Researcher: The site on adenosylcobinamide kinase from Aerococcus sets a beta strand, whose backbone needs hydrogen-bond partners, beside a helix that mixes greasy and polar side chains. How can a nanobody satisfy both?

The target sequence is: MGKIILISGAAKSGKTQLAEEMALASSAKRLCYIATQANQHTDQEMQRRILAHQAKRSERFDTVERFKDLPGWIASQSYDGYLLDCVTLWLTNLFFAYLEKQGTAAEAFDQKIANLKAEEIRAISDYFQQEVADLLLAAQETSASLWLVTNETGWGVTPPSQLGRLFVDFYGQVNQQLAAASDEVYLAIMGLKNR

The starting nanobody is: DVQLVESGGGLVQPGGSLRLSCAASGFTVSSYEMSWFRQAPGKEREFIGAIVPGNGFIYYAVSEKGRFTISRDNSKNTLYLQMNSLRPEDTAVYYCAAAEKPPFGGSAGAWDYWGQGTLVTVSS

Structure prediction before any mutation:
């Protein structure tokens, strides 16, 4: 039976490296690193991690770039474990994809975000909570472990001011959901080097 | 012959601070994963946090909420736990643990070597 492990930390805290080491030390033989970036929104640090995982592909990690339909994708795979890097970016990309699917052009995202009504915000929050629940179920049904990496500060990419108003509702609720469902929850901090 | 010896425990008032030490012998502290656990009366050993070998990344169980800090002094072959803002619920025996093959968190059973423990009592 697989485990759900949540690792939180600030940028450059070593949280992704820690999650990788945890996965490699586990009994999982075939692992998948999931980079949740959208291709048109590339993070240079994540690109470096993608290249490093691709170099390790023949050992224990395969690497994919994906944020859409992760529950369905995982349900169709046979990996022993997945490292999701990261939850914050996953949900951010899902949010923008949701707005595009509703017909909002990228240039109008700020206007649309500023005009979201309370019932729309609740619907988006319910959508995110369902996506998270489906992800956890997909791992459970395939007996796979999940190493979930998330940012301590919440918004992980570049928070626009309008999106900051939604921050507490979306990521706070998802973080509570993940912490409650996780078998282990850790906070990573860069080590203090004493002489 | 691996040994871990904790020290620094004692009686402290709520709000106070203590620094625990774990002196290691038989191995180099930077070559093993090392951790702190505690065991309150009637409870199982509870993971506090660990420092990974080599580069010294540190991680904590989230329940500690930033009051405790792990550090390592390679020149003294010693692991430390700085405990601040102590509360009565922190009363426990505190243990240092080590493993050559890092367990990366997990249950107490995954750790190879243990000290004898040092008692911390937080009481007014």
């Amino acid at each position: 039976m697989g485990k759900i492990i949540l690792i939180s930390g600030a940028a450059k805290s070593g949280k992704t490296q820690l999650a990788e080491e945890m996965a490699l030390a586990s009994s999982a033989k075939r692992l998948c690193y999931i980079a949740t970036q959208a291709n048109q929104h590339t993070d240079q640090e994540m690109q470096r991690r993608i290249l490093a995982h691709q170099a390790k592909r023949s050992e224990r990690f395969d690497t994919v770039e994906r944020f859409k339909d992760l529950p369905g994708w995982i349900a169709s795979q046979s990996y022993d474990g997945y490292l999701l890097d990261c939850v914050t970016l996953w949900l951010t990309n899902l949010f923008f994809a949701y707005l595009e699917k509703q017909g909002t052009a990228a240039e109008a995202f700020d206007q649309k975000i500023a005009n979201l009504k309370a019932e729309e915000i609740r619907a988006i929050s319910d959508y995110f909570q369902q996506e998270v629940a489906d992800l956890l179920l997909a791992a459970q049904e395939t007996s796979a472990s999940l190493w979930l990496v998330t940012n301590e500060t919440g918004w992980g990419v570049t928070p626009p001011s309008q999106l900051g108003r939604l921050f507490v509702d979306f990521y706070g609720q998802v973080n509570q959901q993940l912490a409650a469902a996780s078998d282990e929850v850790y906070l990573a901090i860069m080590g203090l080097k004493n002489r | 012959d691996v040994q871990l010896v904790e020290s620094g425990g004692g009686l402290v008032q709520p709000g106070g601070s203590l620094r625990l030490s774990c002196a290691a012998s038989g191995f180099t502290v930077s070559s093993y994963e090392m951790s702190w656990f505690r065991q309150a009366p009637g409870k199982e050993r509870e993971f506090i946090g660990a420092i990974v070998p080599g580069n010294g990344f540190i991680y904590y169980a989230v329940s500690e909420k930033g009051r405790f800090t792990i550090s390592r002094d390679n020149s003294k072959n010693t692991l430390y736990l700085q405990m601040n803002s102590l509360r009565p619920e922190d009363t426990a025996v505190y243990y240092c643990a080590a493993a050559e093959k890092p367990p990366f968190g997990g249950s107490a059973g995954a750790w190879d070597y243990w000290g004898q423990g040092t008692l911390v009592t937080v009481s007014s």

Modeller: All the structures and binding effects here are computed, not measured. Numbering runs sequentially along each chain, without an antibody scheme. At the start, binder I58 and Y60 pair backbone to backbone with target I189 and L187, while binder F57, Y59 and F104 meet the helix.

Researcher: What does G105->D do? This glycine in the binder's CDR3 loop only grazes target Y186.

Modeller: It ranks far worse than the start, and the binder cannot be placed reliably. Repulsion from nearby target E184 is a plausible cause.

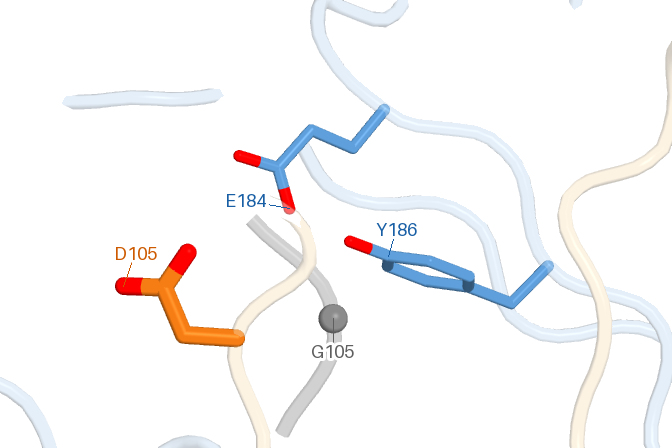
G105->D near target E184 and Y186, with the old side chain gray, the new one orange and target residues blue. Dashes in these pictures mark polar contacts in a single prediction; a bond that most other predictions lack is treated as absent in the text.

Researcher: And G105->T, at the same glycine?

Modeller: That ranks better and becomes the working design. Threonine brushes target E184 and Y186. An uncharged hydroxyl may suit the acidic neighbor, though such light contact explains little.

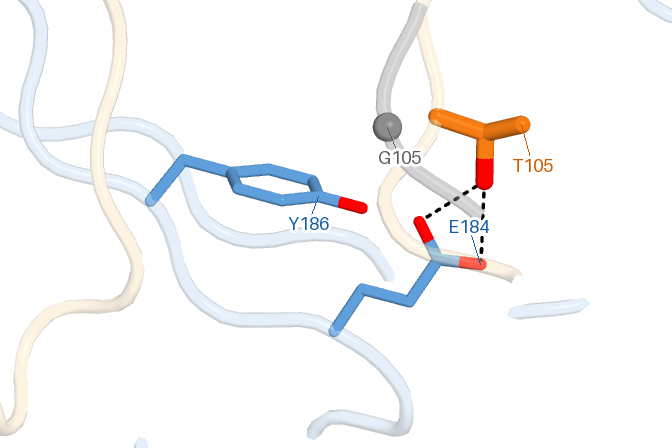
G105->T beside target E184 and Y186.

Researcher: Binder G106 hydrogen-bonds through its backbone to target Y186. How does G106->D fare?

Modeller: It is predicted to weaken binding. Aspartate keeps that bond and rests against Y186, but brings its negative charge close to target E184, which probably repels it. A backbone bond between binder V62 and target V185 is also lost.

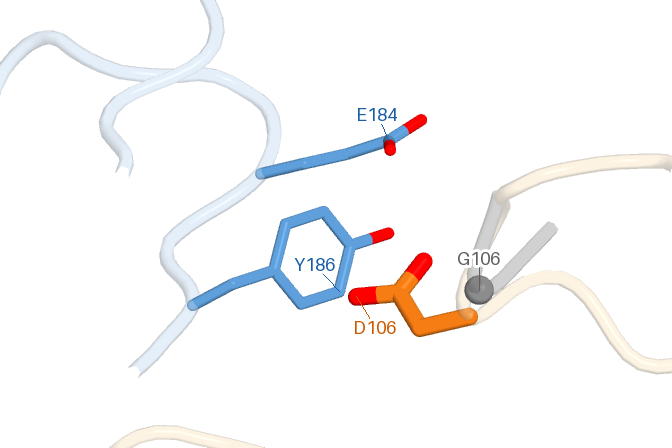
G106->D beside target E184 and Y186.

Researcher: What about G106->I, putting a hydrocarbon side chain by that bond to Y186?

Modeller: This candidate ranks far lower than the working design and has no dependable bound arrangement. A branched residue may not fit the space or backbone shape available to glycine.

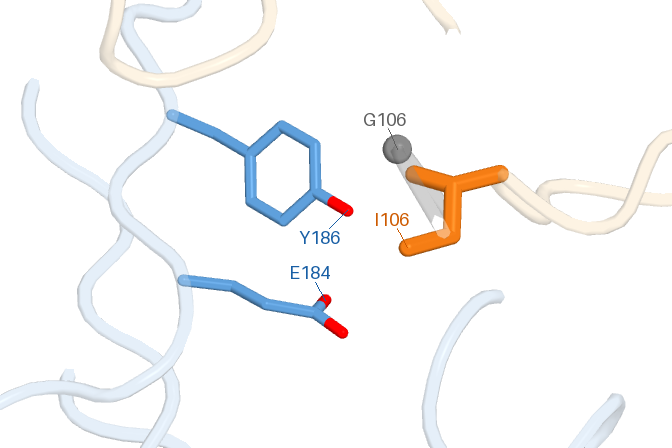
G106->I with target E184 and Y186.

Researcher: T105->S removes a methyl group from the residue brushing target E184 and Y186. What follows?

Modeller: Predicted affinity falls sharply, so threonine stays. The binder's placement becomes uncertain, leaving no contacts to explain so large an effect. Threonine's branching might help shape the loop.

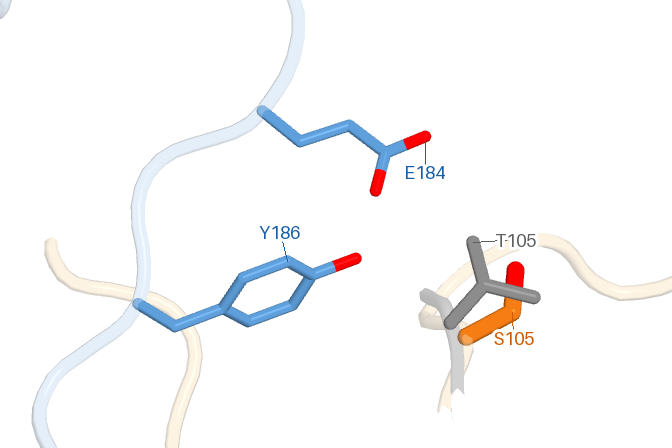
T105->S near target E184 and Y186.

Researcher: Binder F104 lies against target L18, E21, M22 and A25. What happens with F104->N?

Modeller: The mutation is predicted to be severely damaging, and no trustworthy complex emerges. A small polar amide probably cannot replace a phenyl ring covering this largely nonpolar helix face.

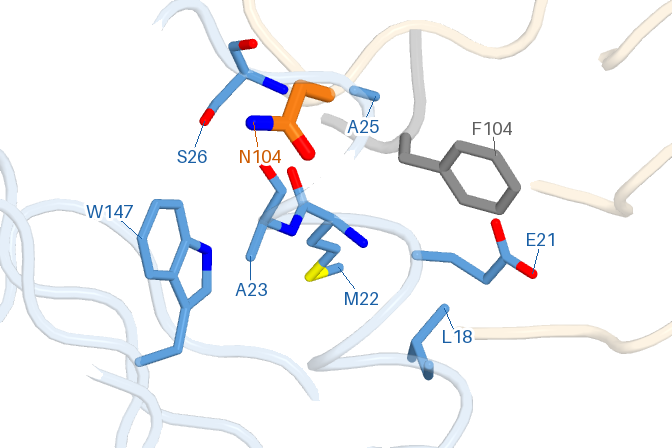
F104->N laid onto the earlier design's pose, with target residues including L18, E21, M22 and A25.

Researcher: In the binder's CDR2, N55 has no consistent target contact. How does N55->L rank?

Modeller: Far worse, without a well-defined binding position. Contacts do not account for this. Asparagine often supports tight turns, so leucine may disturb the loop's shape.

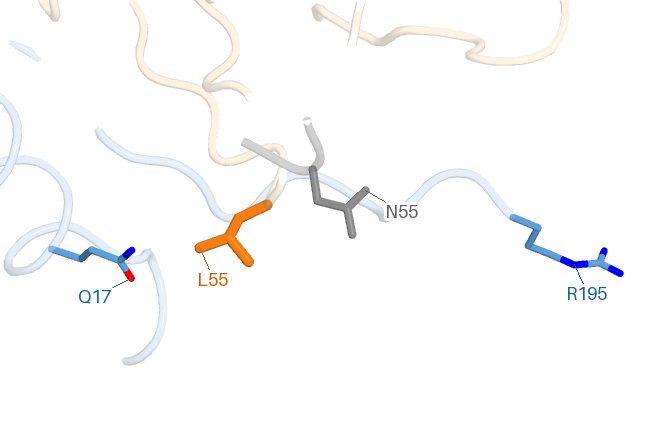
N55->L with target Q17 and R195.

Researcher: G106->K puts a positive charge on the residue bonded to target Y186. What is the result?

Modeller: It ranks lower, and glycine stays. Lysine retains the bond, lies against target E184 and Y186, and hydrogen-bonds to the backbone of target D183. Those additions apparently do not repay the cost of replacing glycine.

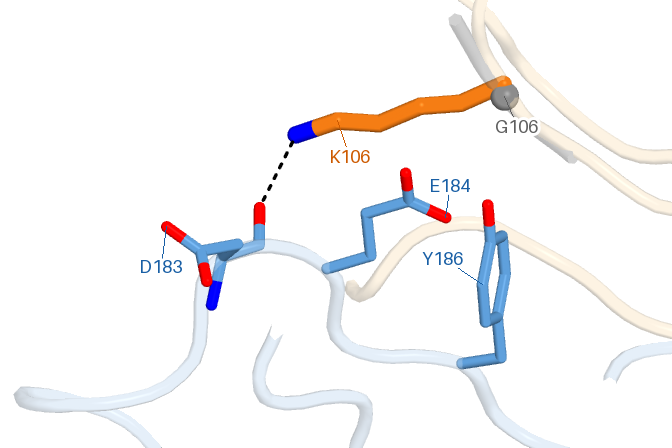
G106->K beside target D183, E184 and Y186.

Researcher: Binder G56, in CDR2, makes no lasting contact with the target. What does G56->N do?

Modeller: Predicted affinity rises, and the working design now carries G56->N + G105->T. N56 settles against target G191 and forms a backbone-to-backbone hydrogen bond with it. Asparagine may favor a loop shape that extends the pairing along the strand.

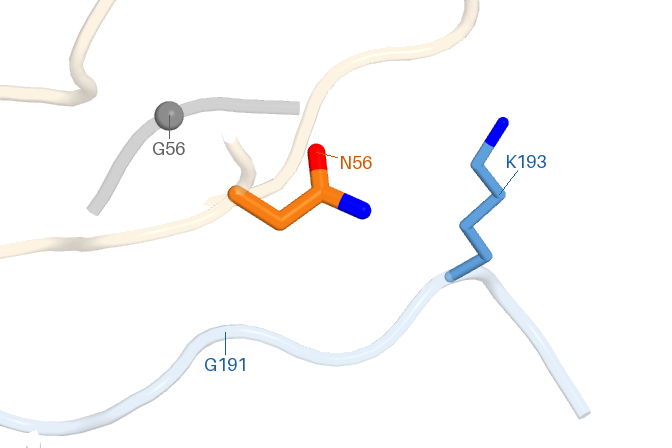
G56->N near target G191 and K193.

Researcher: In this working design, T105 hydrogen-bonds to target E184. What about the reversal, T105->G?

Modeller: It ranks worse, so T105 is retained. Glycine only skims target Y186, and binder F57 loses contact with target L18. Losing the E184 bond probably contributes, although the serine candidate suggests that a hydroxyl alone is insufficient.

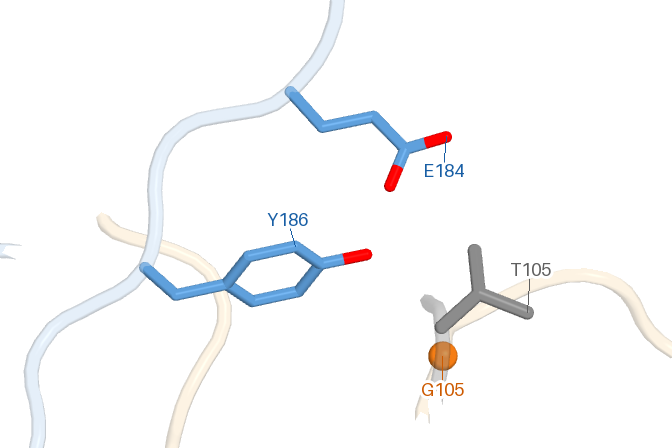
T105->G beside target E184 and Y186.

Researcher: With N56 present, how does G106->K fare at the glycine bonded to target Y186?

Modeller: It ranks far lower than the working design. Lysine keeps the backbone bond and touches target E184 and Y186, this time without the bond to D183. Again, the loop seems to accommodate a side chain poorly here.

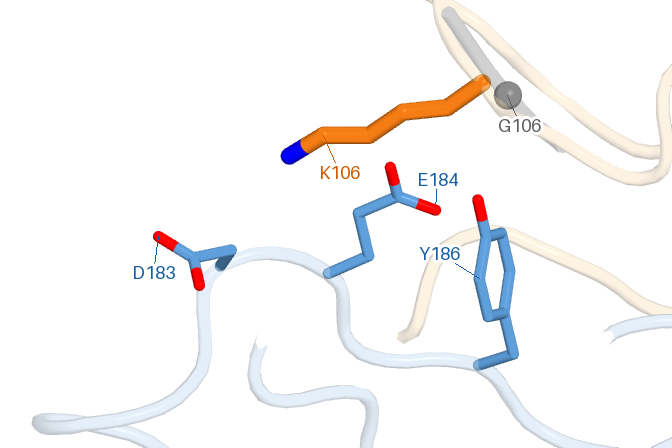
G106->K with target D183, E184 and Y186.

Researcher: Binder F57 now contacts target G14, Q17, L18 and M190. What is predicted for F57->L?

Modeller: It is predicted to strengthen binding greatly, and it joins the working design. Leucine touches the same residues, while binder I58 loses contact with target G191. That does not explain the gain, but a smaller aliphatic side chain may fit between helix and strand more comfortably than a rigid ring.

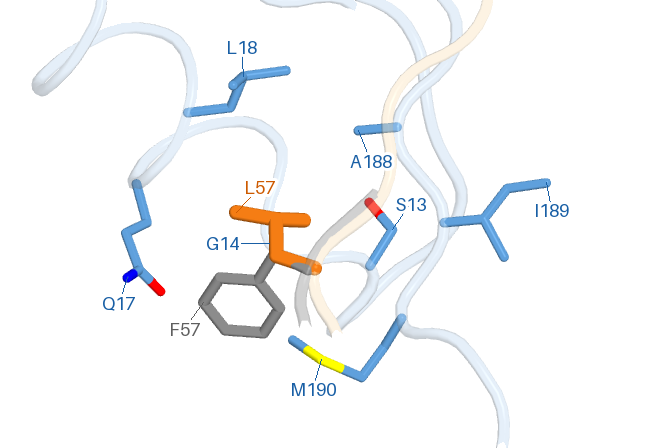
F57->L among target residues including G14, Q17, L18 and M190.

Researcher: G106->F adds an aromatic ring where the backbone bonds to target Y186. How does that compare?

Modeller: Predicted affinity falls steeply. The bond survives, and the ring leans on target E184 and Y186. Since acidic, basic, branched and aromatic replacements all rank lower, glycine's small size or backbone freedom is the likely requirement.

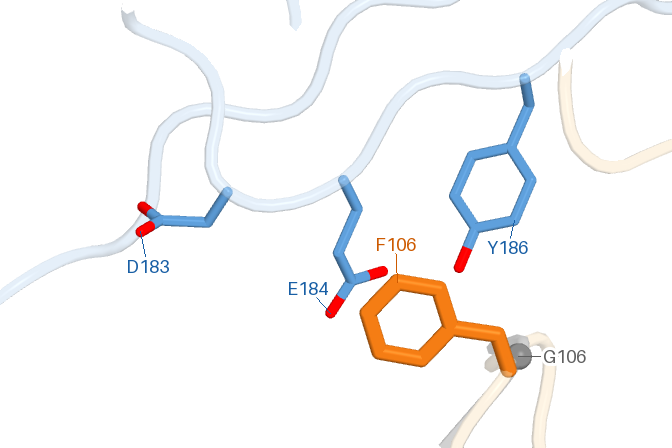
G106->F beside target D183, E184 and Y186.

Researcher: And F104->D, at the ring covering target L18, E21, M22 and A25?

Modeller: That candidate ranks far worse. Aspartate touches target A25 and S26, giving up L18, E21 and M22. As with asparagine, lost nonpolar burial is the probable cause, and a charge may add to the penalty.

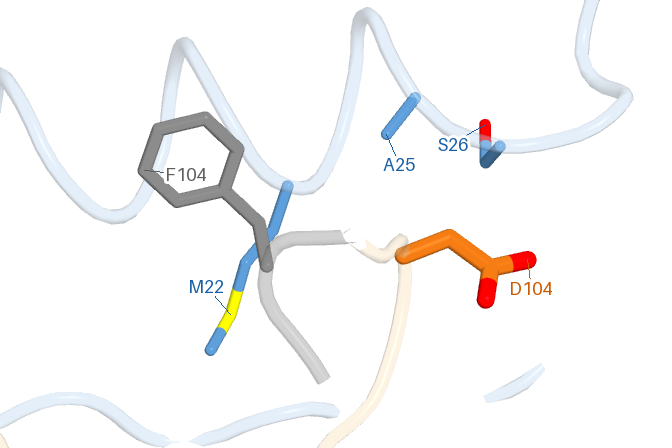
F104->D with the old binder laid onto the new pose, showing target M22, A25 and S26.

Researcher: Binder N56 rests against target G191 and bonds to its backbone. What does N56->F do?

Modeller: It ranks lower, so asparagine stays. Phenylalanine preserves the backbone bond and reaches target M190 and K193, but binder L57 loses its own contact with M190. The ring may compete with its neighbor for that surface.

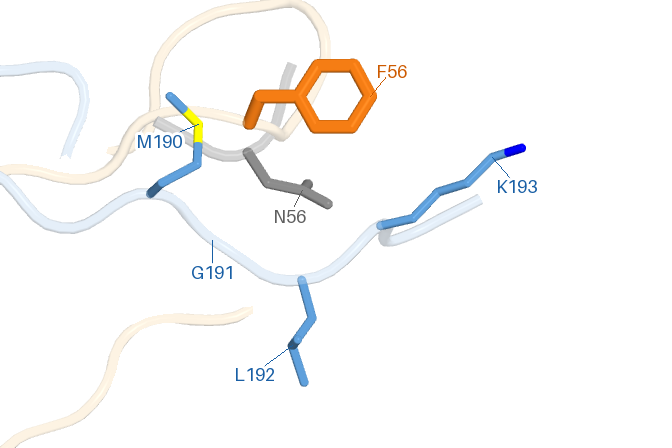
N56->F near target M190, G191, L192 and K193.

Researcher: Which design ranks highest overall?

Modeller: The one carrying G56->N + F57->L + G105->T. It ranks far better than the start, and its interface is predicted with confidence.

Its sequence is: DVQLVESGGGLVQPGGSLRLSCAASGFTVSSYEMSWFRQAPGKEREFIGAIVPGNNLIYYAVSEKGRFTISRDNSKNTLYLQMNSLRPEDTAVYYCAAAEKPPFTGSAGAWDYWGQGTLVTVSS

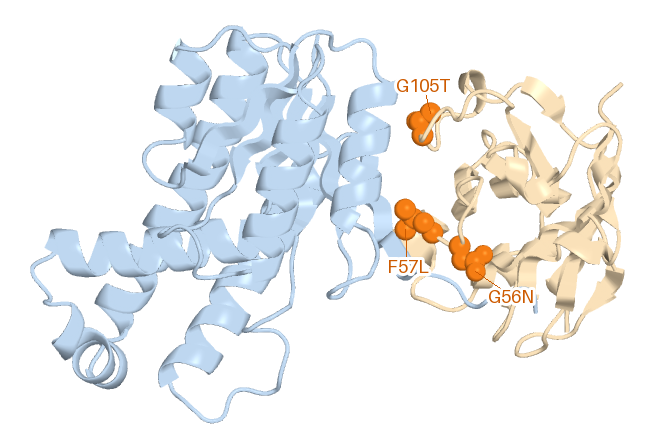
The whole final complex, with the target pale blue, the binder pale orange and side chains that differ from the start as orange spheres.

Researcher: So what does this target want from a binder?

Modeller: The predictions favor backbone pairing along the strand and the loop after it, with binder N56, I58, Y60 and V62 meeting target G191, I189, L187 and V185, respectively. Binder F47 and Y59 lie against target Y186, and Y59 also reaches L18 and M22, though no candidate varies those aromatic residues.

For side chains, they favor a large hydrophobic ring at binder position 104 over the helix, leucine over phenylalanine at 57, and asparagine over glycine or phenylalanine at 56. Threonine suits 105, within hydrogen-bonding reach of target E184, and glycine suits 106.

They disfavor small polar or acidic residues at 104, aspartate or serine at 105, and leucine in place of N55, even though that position has no steady contact. Every side chain tried at 106 is also disfavored, including those that add contacts.